# Fitting a helical minibinder to a DoxX family protein

A phenylalanine with a tryptophan beside it forms an aromatic landmark on the target, a DoxX family protein from Alloactinosynnema sp. L-07. From there a hydrophobic surface, edged with basic residues, runs under the first and third helices of a 74-residue minibinder.

Target sequence: MLRRLARPMLAAIFIGGGLESLRDPAAHAEQAKALLDRLPGDSHTLVRLDGAVKVGAGAALALGRFPKASALLLFASLVPTTLGAHRFWAEKDAAVAKQEQVHFAKNLGLLGGLLLAITAAERQR

Starting binder: GEEEEEEELEELADEYIEIIFEGYEIIVEELGAEDDPEIESVTSAAREAFENGDIDLVVILFTIALLLLAKRLN

Modelled complex:
Amino acid sequence: MLRRLARPMLAAIFIGGGLESLRDPAAHAEQAKALLDRLPGDSHTLVRLDGAVKVGAGAALALGRFPKASALLLFASLVPTTLGAHRFWAEKDAAVAKQEQVHFAKNLGLLGGLLLAITAAERQR
Amino acid sequence: GEEEEEEELEELADEYIEIIFEGYEIIVEELGAEDDPEIESVTSAAREAFENGDIDLVVILFTIALLLLAKRLN
Repeated sequence: MLRRLARPMLAAIFIGGGLESLRDPAAHAEQAKALLDRLPGDSHTLVRLDGAVKVGAGAALALGRFPKASALLLFASLVPTTLGAHRFWAEKDAAVAKQEQVHFAKNLGLLGGLLLAITAAERQR
Repeated sequence: GEEEEEEELEELADEYIEIIFEGYEIIVEELGAEDDPEIESVTSAAREAFENGDIDLVVILFTIALLLLAKRLN
């Protein structure tokens, strides 16, 4: 019962963020420019792919379908987002740095929730 | 001062990134991949990138490793 609420609650931000990445890849590509500049491929395409993964895996997690695999894919997607977009240690403006530190820390909480979903996934029938 | 605050943020970032590494290593153990030579090689390279301060490479290597781990669930 309670497990059913936790999965949709955890999934919600990924579905929302994934939809935004699909709708406005340019804004998200600018946030992660340093990382995306090192990758082969078009930045907008990479952002859209990440968005599609977030929406798809988020939906699967919310429905309880393939919860270990979906949580792992979300973990894999959130690490680049966090390290690429929330580099608080590199931000020159102190107010923005503080804001990015909070975003980073919130994403650590989400990674923790995903880790619990990965390790506590239905091993039993 | 401002230099001390900057150093504190860098130390915090190192701590946070280490937590991400620890989470990744828990996933490796959960999936039984500790002895997989591809996973071990990528993990070692990611830790070296972190020690060198190359966070972009850390992210790339983590993404590769996590996708390899996702493949094992099939």

All structures and binding effects here are computed rather than measured, and may be mistaken. Each design is compared with the parent sequence, meaning the best one so far.

## The hydrophobic face and the aromatic landmark

The first design is Leu61His/Ala70Tyr. In the binder's third helix, Leu61 makes no lasting target contact, while Ala70 rests on target Leu72. The binder bearing both replacements is predicted to outperform the starting one and becomes the parent sequence. Tyr70 spreads over target Ala69, Leu72 and Leu73, whereas His61 stays out of the interface. The ring's wider coverage plausibly helps, although neither replacement is tested alone.

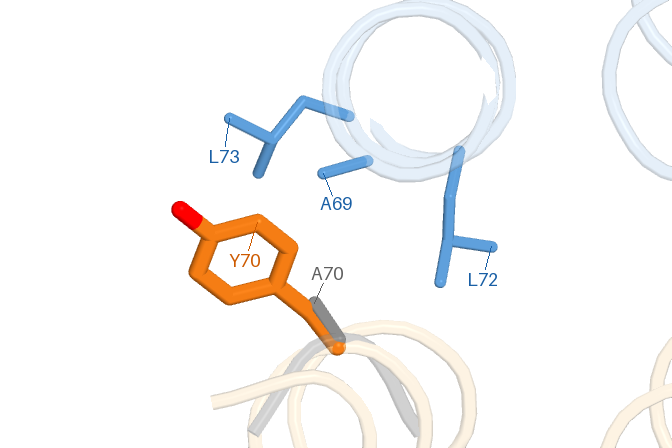
Ala70Tyr, with the old side chain gray, the new one orange, and target Ala69, Leu72 and Leu73 blue. Here and below, any dashes link polar atoms that lie close in one sampled model; the text goes by what most predictions agree on, which may be fewer bonds.

Tyr16Leu/Ile55Glu changes a tyrosine lying among target Phe88, Phe104, Ala105 and Leu108, and an isoleucine touching target Trp89. Predicted binding drops sharply, and no reliable bound arrangement emerges. Losing the ring or putting a charge against the tryptophan could each be costly.

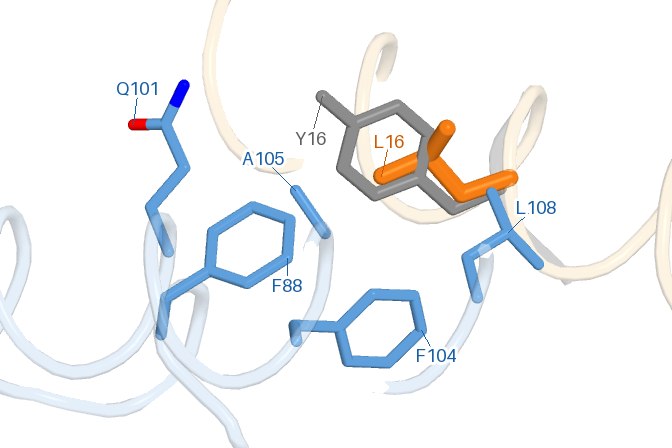
Tyr16Leu among target Phe88, Gln101, Phe104, Ala105 and Leu108.

Gly23Met replaces a first-helix glycine that only grazes target Phe75 and Leu115. Per the model, it probably boosts affinity, and it is carried forward. Met23 lies against target Phe75, Leu111 and Leu115. A side chain here may fill a hydrophobic gap, and removing glycine may also steady the helix.

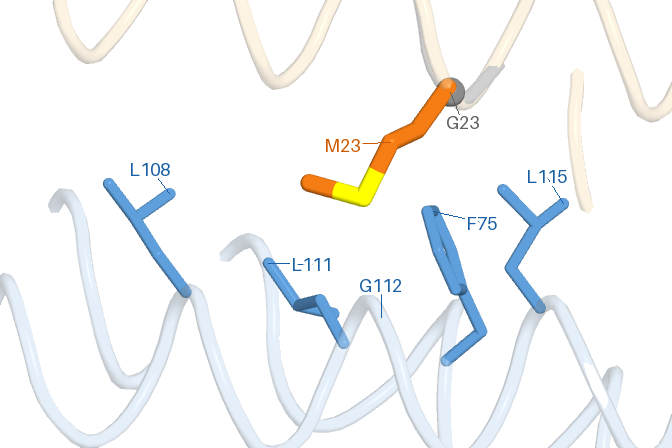
Gly23Met with target Phe75, Leu111 and Leu115.

Next comes Met23Ala/Glu30Asp, shortening that methionine and a glutamate resting on target Thr119. The result is modelled as about as tight a binder as the parent sequence, which is retained. Ala23 keeps only target Phe75, while Asp30 touches target Thr119 and forms a salt bridge with Lys68. Elsewhere, binder Ile20 loses target Leu83, and binder Leu73 takes over from Tyr70 on target Leu72. Alanine may suffice at position 23, or the salt bridge may offset lost packing.

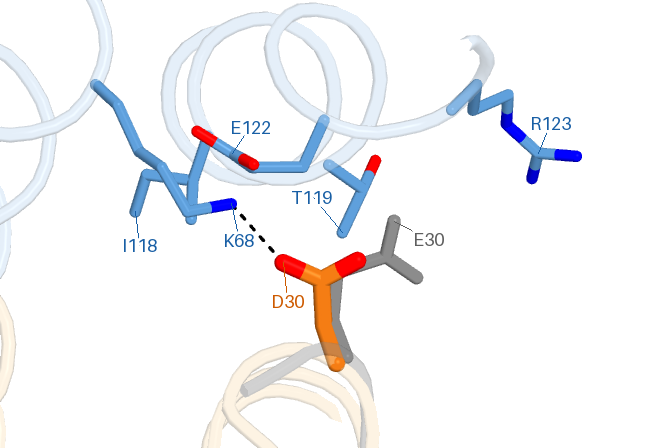
Glu30Asp near target Lys68, Ile118 and Thr119.

## The arginine edge and the neighbouring core

Leu9Asn/Asp56Glu alters a leucine on target Phe88 and an aspartate that touches target Leu35 and pairs with Arg38 and Arg87. The computed result is tighter binding, so both replacements are kept. Asn9 still meets target Phe88. Glu56 adds target Ala34 and keeps the Arg87 salt bridge, but now only leans on Arg38, while binder Ile20 loses target Val79 and Leu83. These mixed changes do not clearly explain the gain.

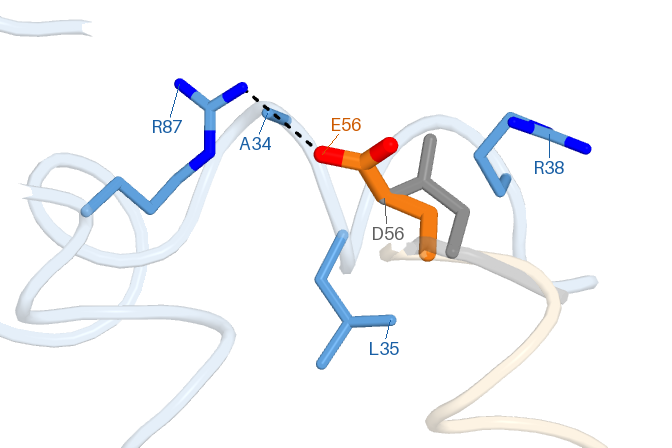
Asp56Glu beside target Ala34, Leu35, Arg38 and Arg87.

Ala13Val/Glu56Leu changes an alanine tucked against target Phe88 and Trp89, along with the glutamate paired with target Arg87. This binder is predicted to underperform the parent sequence by a wide margin, and it cannot be placed with confidence. Branched valine may crowd the aromatic pair, and leucine cannot form a salt bridge, but the effects are not separated.

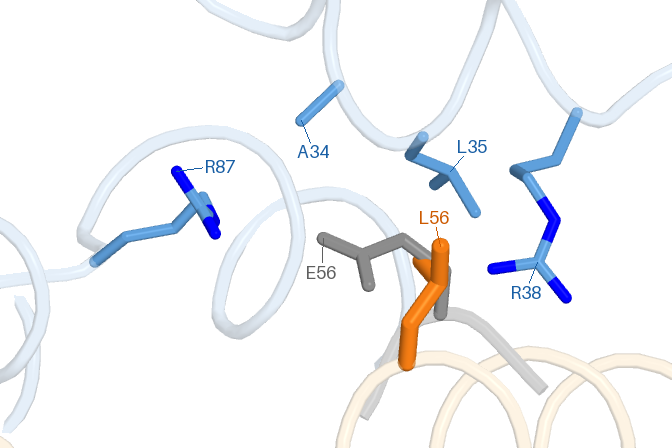
Glu56Leu laid onto the parent's pose, with target Ala34, Leu35, Arg38 and Arg87.

In Leu12Tyr/Ile20Lys, the original leucine touches target Phe88 and Gln101, and the isoleucine sits among target Phe104, Leu108 and Leu111. Computed binding falls steeply, leaving no trustworthy complex to inspect. Burying lysine's charge in a nonpolar patch is a likely cause, though the bulkier tyrosine may contribute.

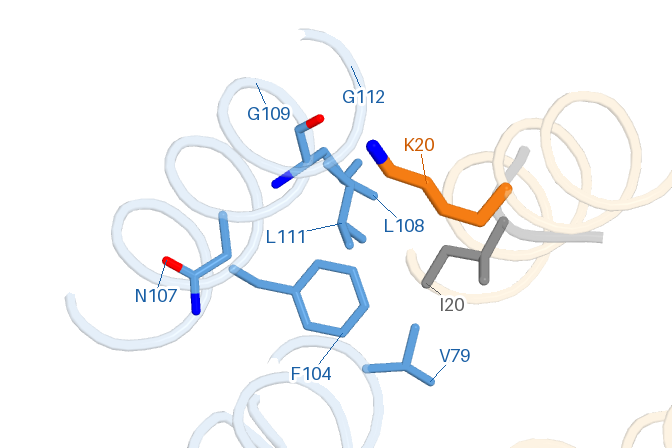
Ile20Lys overlaid on the parent's pose, with target Val79, Phe104, Leu108 and Leu111.

Ala13Phe/Ile55Phe puts rings in place of the alanine on target Phe88 and Trp89 and the isoleucine on target Leu83 and Trp89. According to the model, this probably lowers affinity greatly, and the binder's placement is uncertain. Both positions face the same tryptophan, where there may be too little room for added rings.

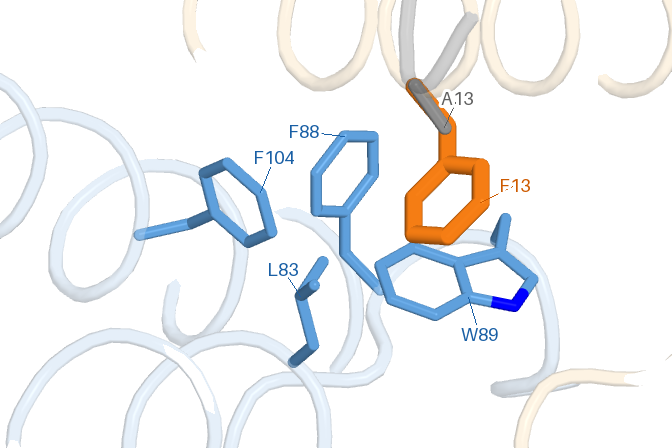
Ala13Phe laid onto the parent's pose, with target Leu83, Phe88, Trp89 and Phe104.

## The rims and the third helix

Glu10Gln/Glu30Arg replaces one glutamate that skims target Trp89 and another that pairs with target Lys68 and touches Thr119. The resulting binder is expected to hold about as tightly as the parent sequence and is not adopted. Gln10 settles against target Trp89, while Arg30 keeps Thr119 without the salt bridge. That bridge may matter little, or the new contact may compensate.

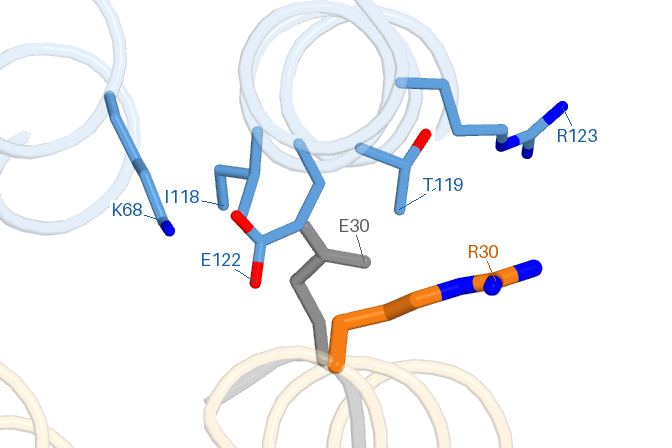
Glu30Arg near target Lys68, Thr119 and Glu122.

Leu66Val/Leu73Met changes binder leucines resting, respectively, on target Phe75 and Ala76 and on target Lys68 and Ala69. The calculation gives weaker binding, so the parent sequence stands. Met73 keeps the same partners, while Val66 trades target Phe75 for Leu72. Valine is shorter and less suited to helices than leucine, which makes it the likelier cause.

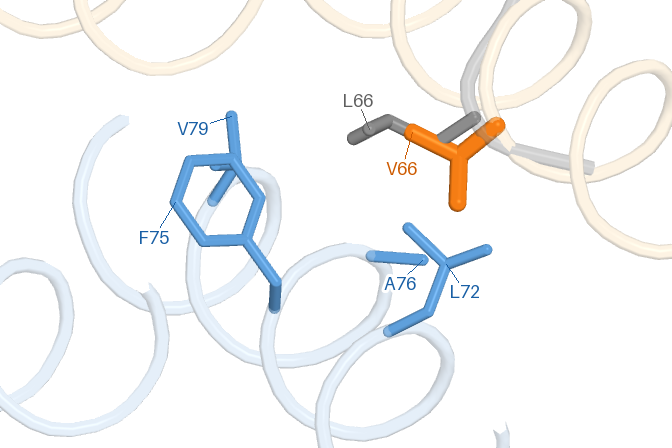
Leu66Val with target Leu72, Phe75, Ala76 and Val79.

Leu31Met/Glu56Met replaces a leucine that hardly reaches target Lys68 and Leu72, and the glutamate beside target Ala34, Leu35, Arg38 and Arg87. The binder bearing them is predicted to perform like the parent sequence, which stays. Met31 meets target Lys68, Met56 lies against target Ala34, Leu35, Gly84 and Arg87, and binder Ile55 loses target Leu83. Packing can apparently stand in for the salt bridge, which shifts suspicion toward valine in Ala13Val/Glu56Leu.

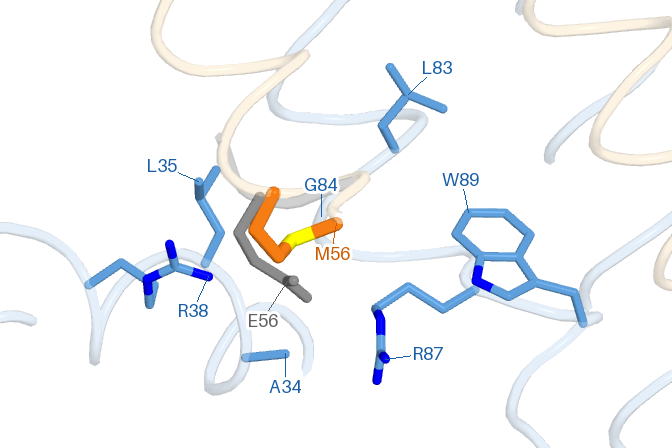
Glu56Met with target Ala34, Leu35, Gly84 and Arg87.

Glu6Met/Val59Ala changes a glutamate with no settled target partner and a valine on target Leu35, Pro80 and Leu83. Predicted binding rises, and both replacements enter the parent sequence. Met6 reaches target Lys92, and Ala59 keeps the valine's partners. Binder Ile20 regains target Val79 and binder Ile60 adds target Leu35, although Met23 loses a contact with target Gly112. The smaller alanine may let the helices seat more closely, but Met6 could equally contribute.

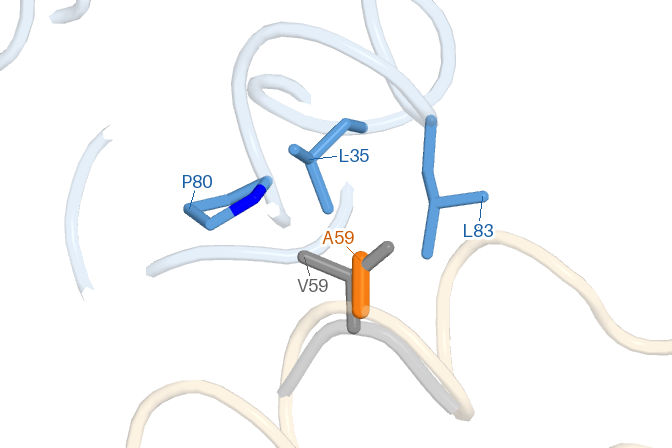
Val59Ala against target Leu35, Pro80 and Leu83.

## The start of the first helix and the middle of the third

Asn9Trp/Ile60Met alters the asparagine on target Phe88 and the isoleucine on target Leu35 and Leu39. The model suggests a large loss of affinity and finds no convincing way to seat the binder. Since position 9 accommodates leucine and asparagine, tryptophan may simply be too large, though Met60 cannot be excluded as a cause.

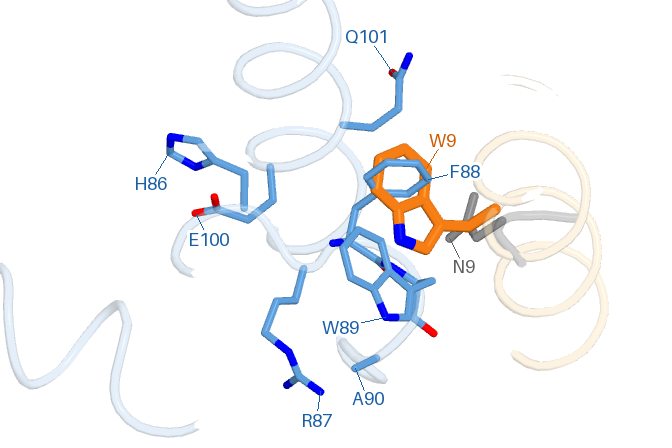
Asn9Trp overlaid on the parent's pose, near target Phe88, Trp89 and Gln101.

Tyr16Gln removes the ring lying among target Phe88, Phe104, Ala105 and Leu108, along with its current hydrogen bond to target Gln101. This design is predicted to be about as tight a binder as the parent sequence and is not carried forward. Gln16 keeps only target Phe104 and Leu108, and binder Ile20 loses Phe104. The contacts do not explain this tolerance. The ring seems dispensable, pointing toward Glu55 as the trouble in Tyr16Leu/Ile55Glu, although leucine need not behave like glutamine.

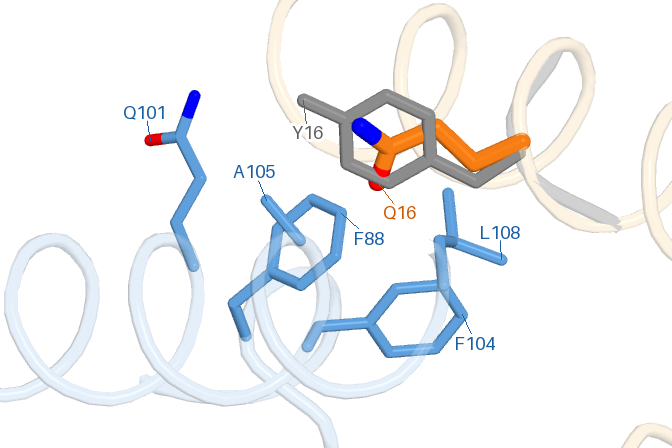
Tyr16Gln among target Phe88, Gln101, Phe104 and Leu108.

Glu5Val changes a residue that just brushes target Ala94. Binding is computed to be essentially unaltered, and the parent sequence is retained. Val5 makes no persistent contact, so this position probably lies outside the working interface.

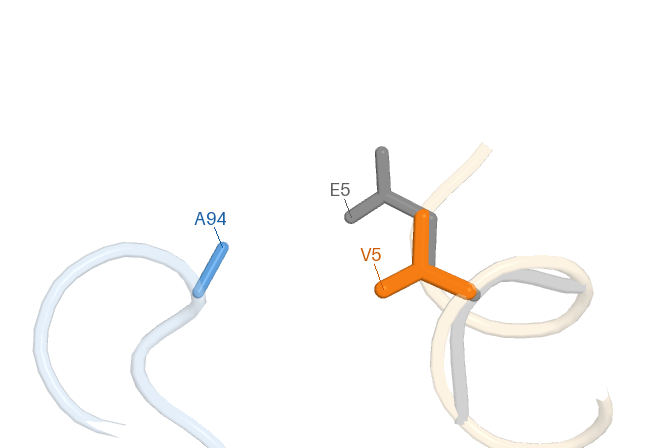
Glu5Val near target Ala94.

Ile60Leu/Leu66Val replaces the isoleucine on target Leu35 and Leu39 and the leucine on target Phe75, Ala76 and Val79. The binder bearing them is predicted to underperform the parent sequence and is set aside. Leu60 keeps its partners, while Val66 exchanges target Val79 for Leu72. Binder Tyr16 loses its hydrogen bond, and binder Ile27 and Ala59 lose target Leu72 and Leu35, respectively. Both designs containing Val66 fare worse, which implicates it without isolating it.

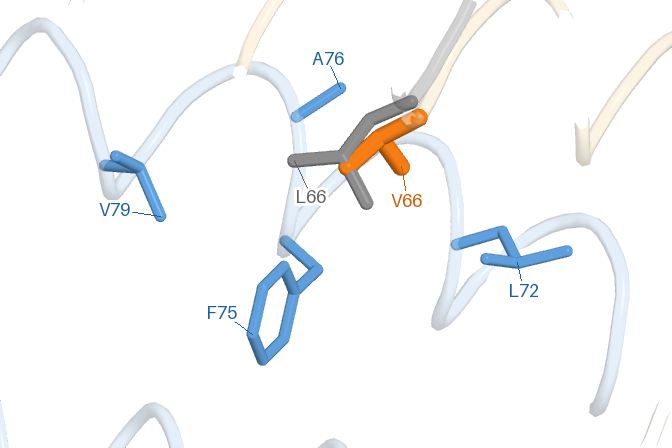
Leu66Val beside target Leu72, Phe75, Ala76 and Val79.

## The whole interface

The best design carries Glu6Met/Leu9Asn/Gly23Met/Asp56Glu/Val59Ala/Leu61His/Ala70Tyr. It is predicted to bind far better than the starting binder, with a confidently modelled interface.

Final binder: GEEEEMEENEELADEYIEIIFEMYEIIVEELGAEDDPEIESVTSAAREAFENGDIELVAIHFTIALLLLYKRLN

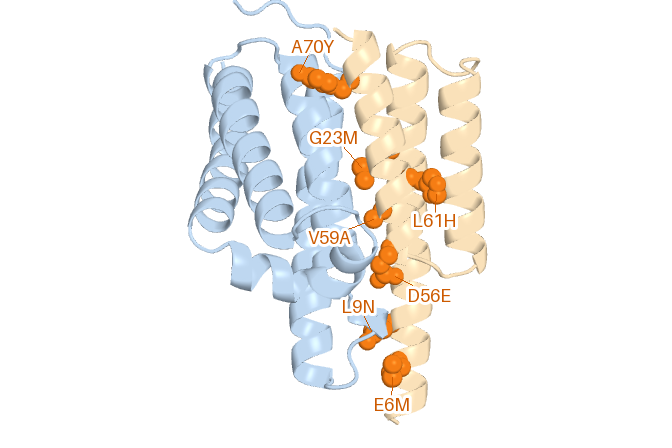
The final complex, with the target pale blue, the binder pale orange, and side chains that differ from the start as orange spheres.

The predictions favor a largely nonpolar face spanning two binder helices. On the first, Ile20, Met23, Ile26 and Ile27 cover the target surface around Phe75, Leu111 and Leu115, with methionine preferred to glycine at position 23. On the third, the favored designs have leucine at 66, a broad ring at 70 and a small side chain at 59. Beside target Phe88 and Trp89, they keep a small Ala13, an aliphatic Ile55 and a modestly sized residue at 9.

Binder position 16 accepts tyrosine or glutamine, position 30 tolerates either charge, and position 56 suits a long, flexible glutamate or methionine. The predictions argue against added bulk at 9 and 13, charge at 20 and 55, and valine at 66, although each of these cautions is inferred from paired replacements.